Scientist: The target is a methyltransferase from Actinomycetes: MTDGWSWEYDPDERHVVAGLPGEAVIEVERLAGQLAILGRDALDAGRGRLEGGGLRTLDLFGGRGFLTFLVIERLERVFVVRVVWYG

The starting antibody Fv, numbered sequentially along each chain, is: VH: QVQLVQSGAEVKKPGASVKVSCKASGYTSTDYVMNWVRQAPRQGLEWMGMILPLLSFTRYAQKFKDRVTMTRDTSTSTVYMELSSLRSEDTAVYYCARYEAFYTLEDYTEYWGQGTLVTVSS VL: DIVMTQTPLSLSVTPGQPASISCRSSESLLYSNGKNSLYWYLHKPGQPPQLLIYLASNRASGVPDRFSGSGSGTDFTLKISRVEAEDVGVYYCMQGRELPRTFGGGTKVEIK

A model of the two together, with the target as the first chain:
């Protein structure tokens, strides 16, 4: 049930998570993996604005940061596009 | 070894609610999707909904959307399915099921609870 | 919702003979990576459903090699090369392509 969708960093890992502590990156990748399990229903996960162009947000560790992601149904892929870490 | 252990059988009157628990043992995780599937007499298998605790995400089949709530207790590795406004046609065996997600290098594996009979009668 | 249609509704099979069960989906179950989100289960009375085949063609751990799955897109088949007494039960296909997950109506397999 889980091998159809995948996730990746956009544009790449270095751009999105460079300089973040390891615990933050681990949590980002854990959450991204779960979004891929949801597949197209990840469009309903997290929170987002109507004007956000389909971008959605999940908190890291209950508010110690957040990630922003985009679900592309035709590619069957979730893109993690931004991570903010407050610490 | 992973086991999903469900709460015991229940007898309810129409209009009541039932809350079935599903506890993971032998392996601690709140990250996996937990599905709920039922089988009523003379019926096939019917998916009711799922909870993905890590993302605080739930999705319910349309038939049950207004009557079902799925929740979790992280401290006990337990998820719950509550079905309200019970009717006689809700008499069924209710199963929880967990899929071993793609986080493992092993073959695809599923875990099912033993089932919980809920009988709704006057 | 994706509708799953199984045929036949029941099979009565002489022990040692093959059996074949068909499952058709109302929409394609094929992912862009070439895999199909189609699962086969055996449900015996008093037991939870048992996964037999995942992603259309892969046998689950512990499932005998007499079970095989095939098909792609909207048409799928479960074959049992030689039916044994322990194979009696109701077989279901299920799609995992989207929520809600949906099952076929079931195929009852009996030994005659």
């Amino acid at each position: 049930m889980t091998d159809g969708w995948s996730w990746e960093y956009d544009p790449d890992e270095r751009h999105v998570v460079a300089g973040l502590p390891g615990e933050a990156v681990i949590e980002v990748e854990r959450l991204a993996g779960q979004l891929a399990i949801l597949g197209r229903d990840a469009l309903d996960a997290g929170r987002g604005r109507l004007e956000g162009g389909g971008l959605r947000t999940l908190d890291l560790f209950g508010g110690r940061g957040f990630l922003t992601f985009l679900v592309i149904e035709r590619l069957e892929r979730v893109f993690v596009v931004r991570v903010v870490w407050y610490g | 070894q992973v086991q999903l252990v469900q709460s015991g059988a229940e007898v309810k009157k129409p209009g009541a609610s039932v809350k079935v628990s599903c506890k993971a043992s032998g392996y601690t995780s709140t990250d996996y999707v937990m599905n709920w599937v039922r089988q009523a007499p003379r019926q096939g298998l019917e998916w009711m909904g799922m909870i993905l605790p890590l993302l605080s995400f739930t999705r319910y089949a349309q038939k049950f959307k207004d009557r079902v709530t799925m929740t979790r207790d992280t401290s006990t590795s337990t998820v719950y399915m509550e079905l309200s406004s019970l009717r006689s046609e809700d008499t069924a065996v209710y199963y929880c099921a967990r899929y071993e997600a793609f986080y493992t290098l092993e073959d695809y594996t599923e875990y099912w609870g033993q089932g919980t009979l809920v009988t709704v009668s006057s | 919702d994706i509708v799953m249609t199984q045929t036949p509704l029941s099979l009565s099979v002489t022990p040692g003979q093959p059996a074949s069960i068909s499952c058709r989906s109302s929409e394609s179950l094929l992912y862009s990576n070439g895999k199909n989100s189609l699962y086969w289960y055996l449900h015996k009375p008093g037991q939870p459903p048992q996964l037999l085949i995942y992603l259309a063609s892969n046998r689950a751990s512990g499932v005998p090699d007499r079970f095989s799955g095939s098909g792609s897109g909207t048409d799928f088949t479960l074959k049992i090369s030689r039916v044994e007494a322990e194979d009696v039960g109701v077989y279901y296909c299920m799609q995992g392509r989207e929520l809600p997950r949906t099952f076929g109506g079931g195929t009852k397999v009996e030994i005659k």

All structures and binding effects here are computed, not measured.

Where does glycine in place of light Ser32 belong: stronger binder, weaker binder or no change?

Colleague: That CDR-L1 serine hydrogen-bonds to target Glu76 through both backbone and side chain. The mutant is predicted to be a much weaker binder, with no reliable pose. Glycine removes the hydroxyl and may make the loop too flexible.

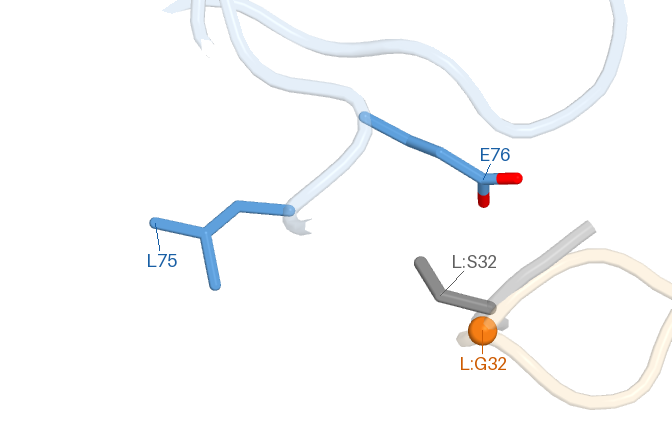
Glycine (orange) in place of light Ser32 (gray), with target Leu75 and Glu76 in blue. Only one of the repeated predictions is pictured each time, with dashes for its possible hydrogen bonds; the text follows the consensus of the predictions, so the two can differ.

Scientist: Does arginine in place of heavy Tyr99 improve binding?

Colleague: The tyrosine, in CDR-H3, rests against target Met1. Yes, predicted binding goes up, and this becomes the current lead. Arginine forms a salt bridge with target Asp3, the likely source of the gain. Elsewhere, heavy Tyr32 gains a hydrogen bond to target Arg30 and light Asn33 meets target Gly4, while light Arg101 leaves Met1.

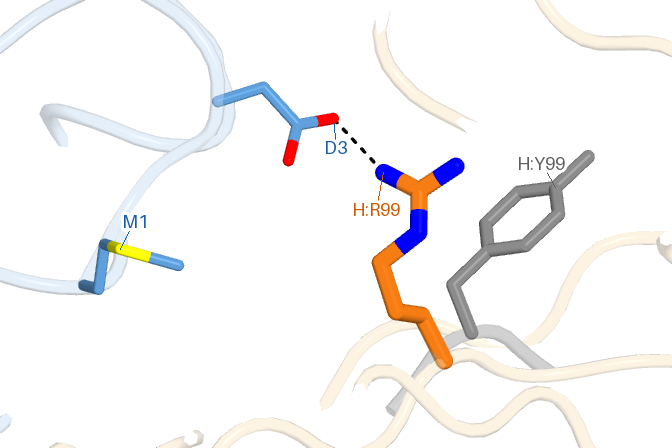
Arginine in place of heavy Tyr99, with target Met1 and Asp3.

Scientist: Would you expect asparagine in place of light Arg97 to loosen the hold?

Colleague: This CDR-L3 arginine makes a salt bridge with target Glu76. Yes, the modelled hold loosens sharply, and no dependable pose emerges. A short, neutral amide probably cannot replace the attraction to that acid.

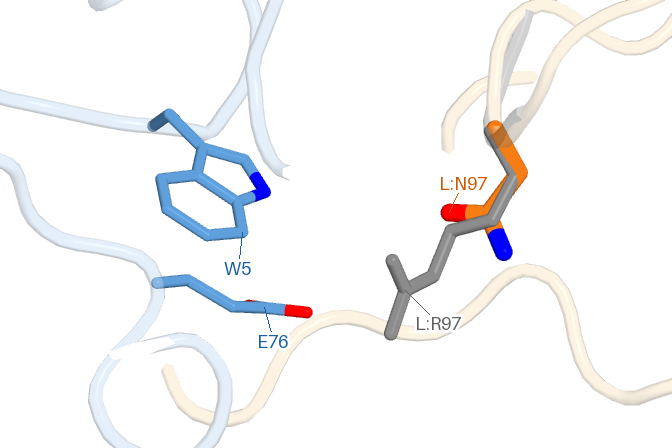
Asparagine in place of light Arg97, overlaid on the earlier pose, with target Trp5 and Glu76.

Scientist: Would arginine in place of light Tyr31 hurt how the antibody sticks?

Colleague: The ring, in CDR-L1, lies against target Asp3, Gly4, Trp5 and Glu76. Yes, it's predicted to hurt badly, leaving the antibody's placement uncertain. Despite the nearby acids, this spot seems to need a broad ring more than a positive charge.

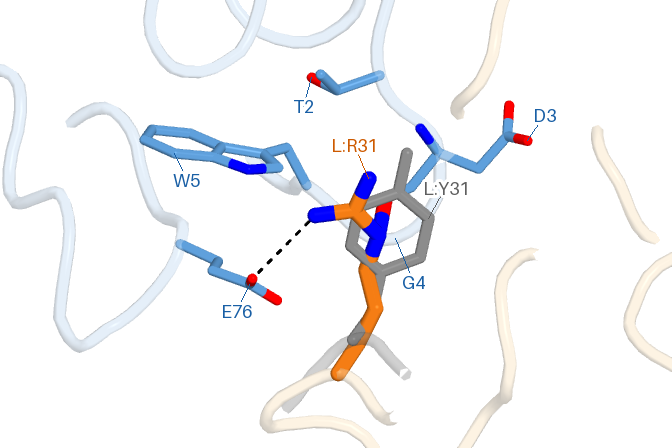
Arginine in place of light Tyr31, with target Asp3, Gly4, Trp5 and Glu76.

Scientist: Should histidine in place of heavy Arg59 count as a gain-of-binding mutation?

Colleague: From CDR-H2, the arginine forms salt bridges with target Asp41 and Asp44. No, the computed loss is large, and there is no trustworthy pose. Histidine is shorter and mostly uncharged, so it presumably serves this acidic patch poorly.

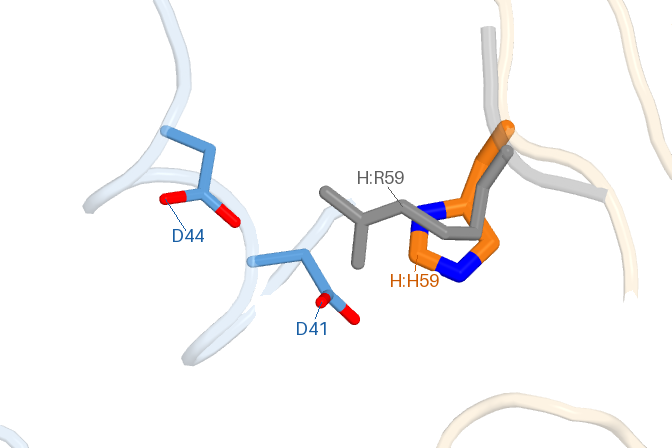
Histidine in place of heavy Arg59, overlaid on the earlier pose, with target Asp41 and Asp44.

Scientist: Stronger, weaker or unchanged: how would you sort histidine in place of heavy Tyr32?

Colleague: In the current lead, this CDR-H1 tyrosine hydrogen-bonds to target Arg30 and touches Gln34. Much weaker, by prediction, with no clear binding arrangement. The smaller ring may fall short of those helix residues.

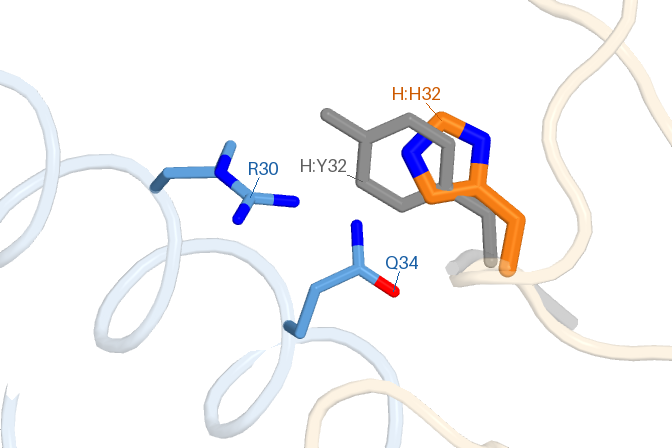
Histidine in place of heavy Tyr32, with target Arg30 and Gln34.

Scientist: Quick question: does tyrosine in place of heavy Leu55 make it bind better?

Colleague: That CDR-H2 leucine nestles among target Gln34, Leu35, Leu38 and Leu58. No, it is expected to bind far worse, and its position is unresolved. A bulky ring with a polar tip probably fits badly in this leucine-rich patch.

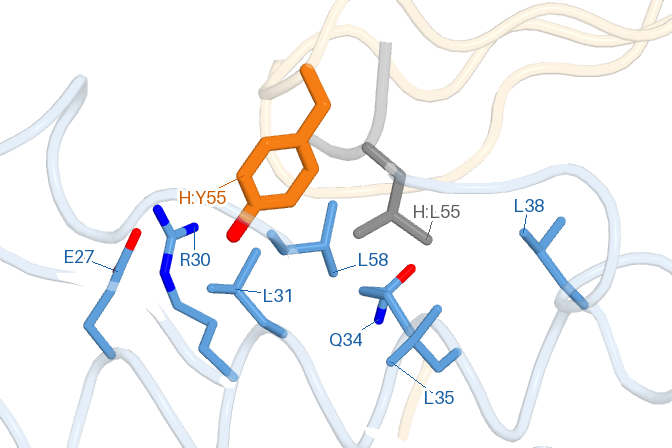
Tyrosine in place of heavy Leu55, overlaid on the earlier pose, with target residues including Gln34, Leu35, Leu38 and Leu58.

Scientist: Would histidine in place of light Arg97 loosen the grip?

Colleague: The current lead still pairs that arginine with target Glu76. Yes, the predicted grip is far looser, without a credible pose. Like asparagine, histidine offers less reach and little or no charge, which may explain their shared result.

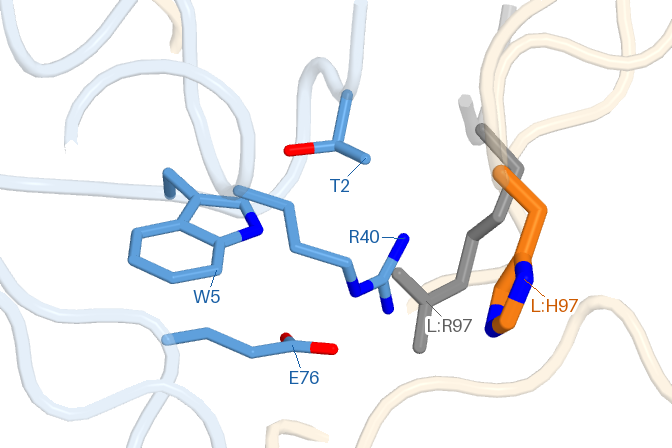
Histidine in place of light Arg97, with target Thr2, Trp5, Arg40 and Glu76.

Scientist: Would binding suffer with tyrosine in place of heavy Asp31?

Colleague: The aspartate, in CDR-H1, has a salt bridge to target Arg30. Yes, binding is predicted to suffer. Tyrosine lies against Arg30 and hydrogen-bonds to it and to target Glu27. CDR-H3 picks up contacts, but heavy Tyr32 and Leu54 lose theirs with Arg30. The additions apparently don't repay the lost charge pair and disturbed neighbors.

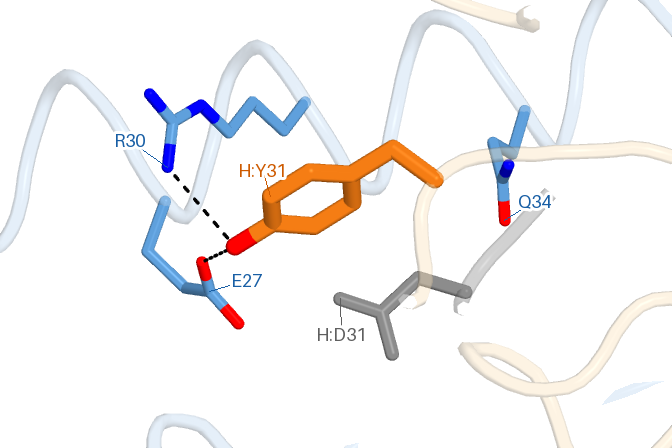
Tyrosine in place of heavy Asp31, with target Glu27, Arg30 and Gln34.

Scientist: Is arginine in place of light Glu98 a gain-of-binding mutation?

Colleague: This CDR-L3 glutamate forms a salt bridge with target Arg40. Yes, the mutant gains predicted binding and becomes the current lead. Arginine bridges to target Glu73 instead and lies against Arg40. The new pairing and packing seem to outweigh having two positive charges close together.

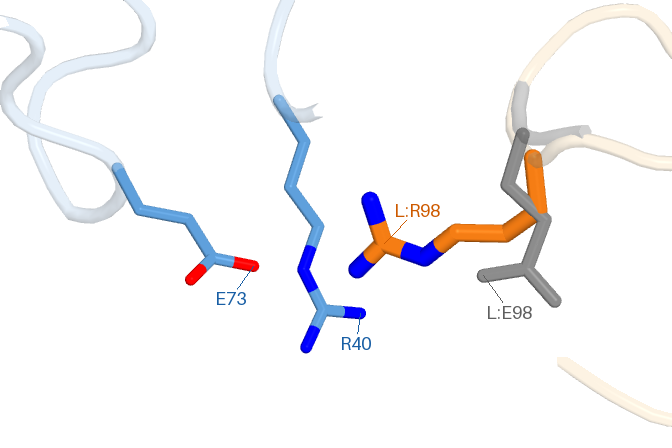
Arginine in place of light Glu98, with target Arg40 and Glu73.

Scientist: Which bin takes glutamine in place of light Arg98: stronger, weaker or no change?

Colleague: That replaces the arginine touching target Arg40 and Glu73. The computed answer is a far weaker binder. Glutamine only grazes Arg40, the Glu73 bridge disappears, and light Arg97 now sits near Arg40's like charge. This suggests the Glu73 pairing matters.

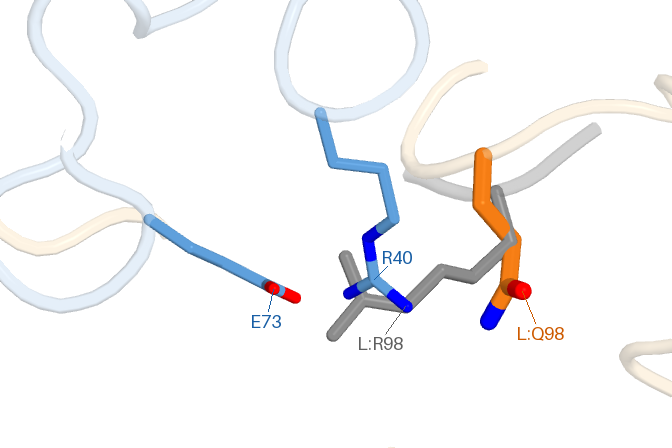
Glutamine in place of light Arg98, with target Arg40 and Glu73.

Scientist: Does leucine in place of light Tyr31 give better binding?

Colleague: The tyrosine still covers target Asp3, Gly4, Trp5 and Glu76. No, modelled binding is worse. Leucine keeps Asp3 and Gly4 but misses the others, and light Asn33 loses a hydrogen bond to Gly4's backbone, although heavy Arg99 and Tyr103 add contacts. As the arginine mutant also suggests, the ring's shape seems hard to replace.

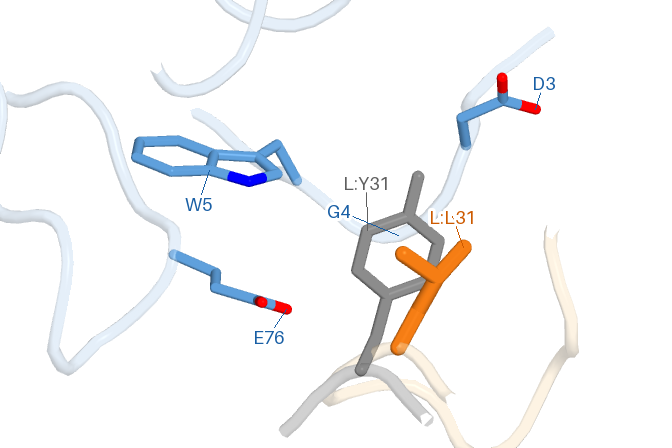
Leucine in place of light Tyr31, with target Asp3, Gly4, Trp5 and Glu76.

Scientist: Do you expect leucine in place of heavy Ala101 to loosen the hold?

Colleague: That CDR-H3 alanine just brushes target Met1. No, the predicted hold tightens, and the mutation joins the current lead. Leucine reaches target Met1, Gln34 and Ile37, plausibly filling space with nonpolar surface. Heavy Leu105 also gains a backbone-to-backbone hydrogen bond with Met1, while light Tyr39 loses its bond to target Asp3.

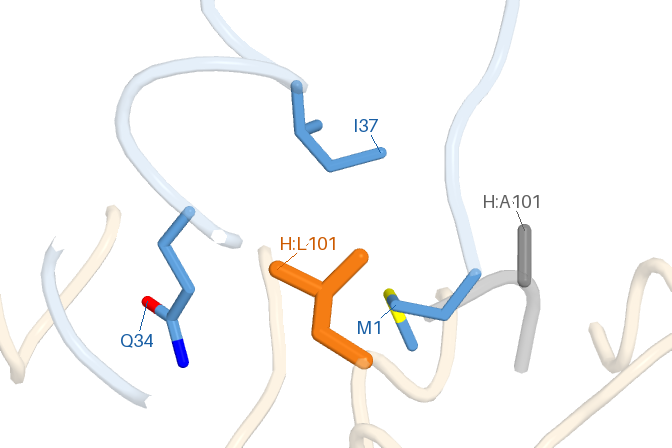
Leucine in place of heavy Ala101, the earlier antibody overlaid on the new pose, with target Met1, Gln34 and Ile37.

Scientist: Would isoleucine in place of heavy Val33 hurt?

Colleague: The valine, in CDR-H1, has no consistent contact with the target. No, it's actually predicted to help, so the current lead takes it on. Isoleucine only skims target Ile37, which hardly explains the gain. Its extra carbon might improve local packing.

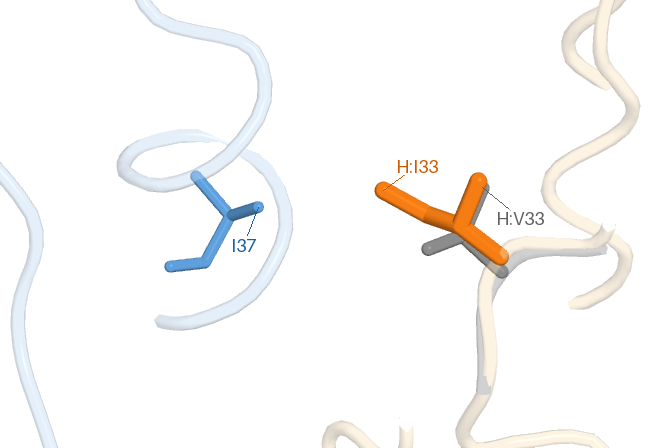
Isoleucine in place of heavy Val33, with target Ile37.

Scientist: Should valine in place of heavy Thr30 be considered a gain in binding?

Colleague: This CDR-H1 threonine hydrogen-bonds to target Arg30. No, the computed effect is about neutral, and threonine stays. Valine has a similar shape without the hydroxyl and scarcely meets Arg30, so that bond appears dispensable.

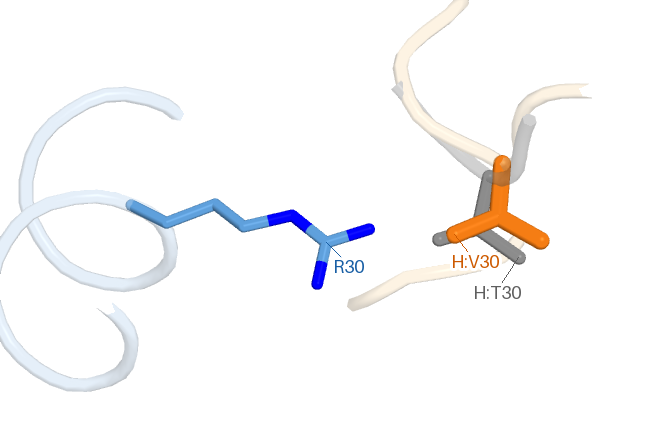
Valine in place of heavy Thr30, with target Arg30.

Scientist: How does lysine in place of light Arg97 sort: stronger, weaker or no change?

Colleague: The arginine's salt bridge with target Glu76 is again at stake. Essentially no change is predicted, and the current lead keeps arginine. Lysine makes only glancing contact with Glu76. Given the asparagine and histidine results, albeit in an earlier lead, positive charge here may matter more than a close salt bridge.

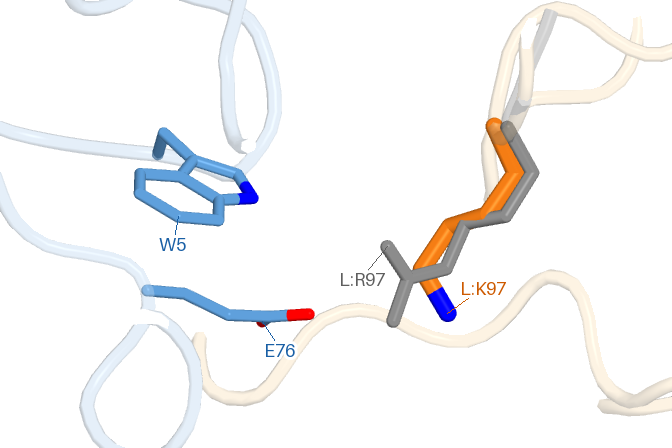
Lysine in place of light Arg97, with target Trp5 and Glu76.

Scientist: Does glutamine in place of heavy Asp31 make the antibody bind better?

Colleague: The aspartate now hydrogen-bonds to target Gln34 besides pairing with Arg30. No, predicted binding falls. Glutamine merely rests against Arg30, and heavy Thr30 loses its bond there, though heavy Leu55 gains contact with target Leu31. Both neutral replacements, tyrosine and glutamine, point to a preference for negative charge.

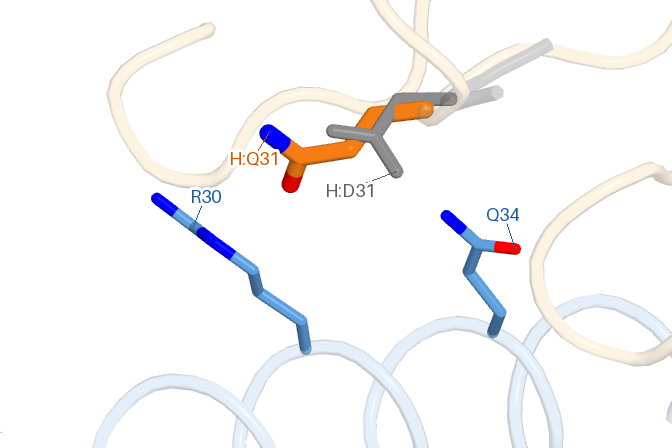
Glutamine in place of heavy Asp31, with target Arg30 and Gln34.

Scientist: Which design comes out best overall?

Colleague: The one carrying heavy Ile33, Arg99 and Leu101 with light Arg98. It is predicted to bind far better than the start, with a confidently modelled interface: VH: QVQLVQSGAEVKKPGASVKVSCKASGYTSTDYIMNWVRQAPRQGLEWMGMILPLLSFTRYAQKFKDRVTMTRDTSTSTVYMELSSLRSEDTAVYYCARRELFYTLEDYTEYWGQGTLVTVSS VL: DIVMTQTPLSLSVTPGQPASISCRSSESLLYSNGKNSLYWYLHKPGQPPQLLIYLASNRASGVPDRFSGSGSGTDFTLKISRVEAEDVGVYYCMQGRRLPRTFGGGTKVEIK

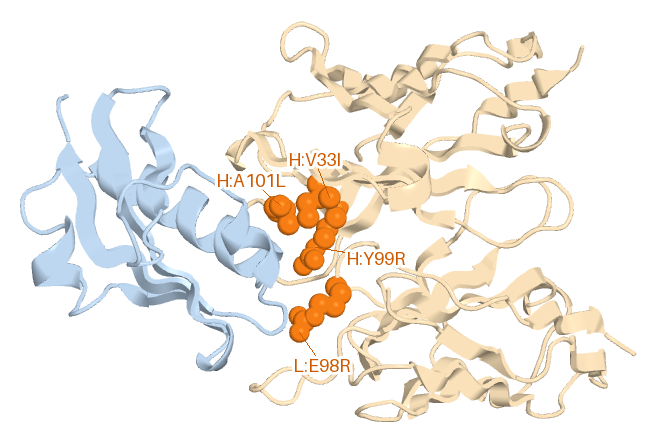
The whole final complex, with the target pale blue, the antibody pale orange and the mutated side chains as orange spheres.

Scientist: So what does this target want from a binder?

Colleague: The predictions favor positive side chains facing its acids: heavy Arg99 at target Asp3, heavy Arg59 at Asp44, light Arg98 at Glu73, and arginine or lysine at light 97 near Glu76. Target Arg30 prefers an acid at heavy 31, while the hydroxyl at heavy 30 seems optional.

Along the target helix bearing Gln34, Leu35, Ile37 and Leu38, they favor aliphatic side chains: leucine at heavy 55 and 101, and isoleucine at heavy 33. Heavy Leu52, Leu54 and Phe57 also line this surface, though no mutant tests them. Around target Gly4, Trp5 and Glu76, they favor the ring of light Tyr31 and the hydrogen bonds of light Ser32.

They argue against neutralizing those charged positions, putting tyrosine at heavy 55, shrinking heavy Tyr32 to histidine, or giving up the ring at light 31 or the serine at light 32.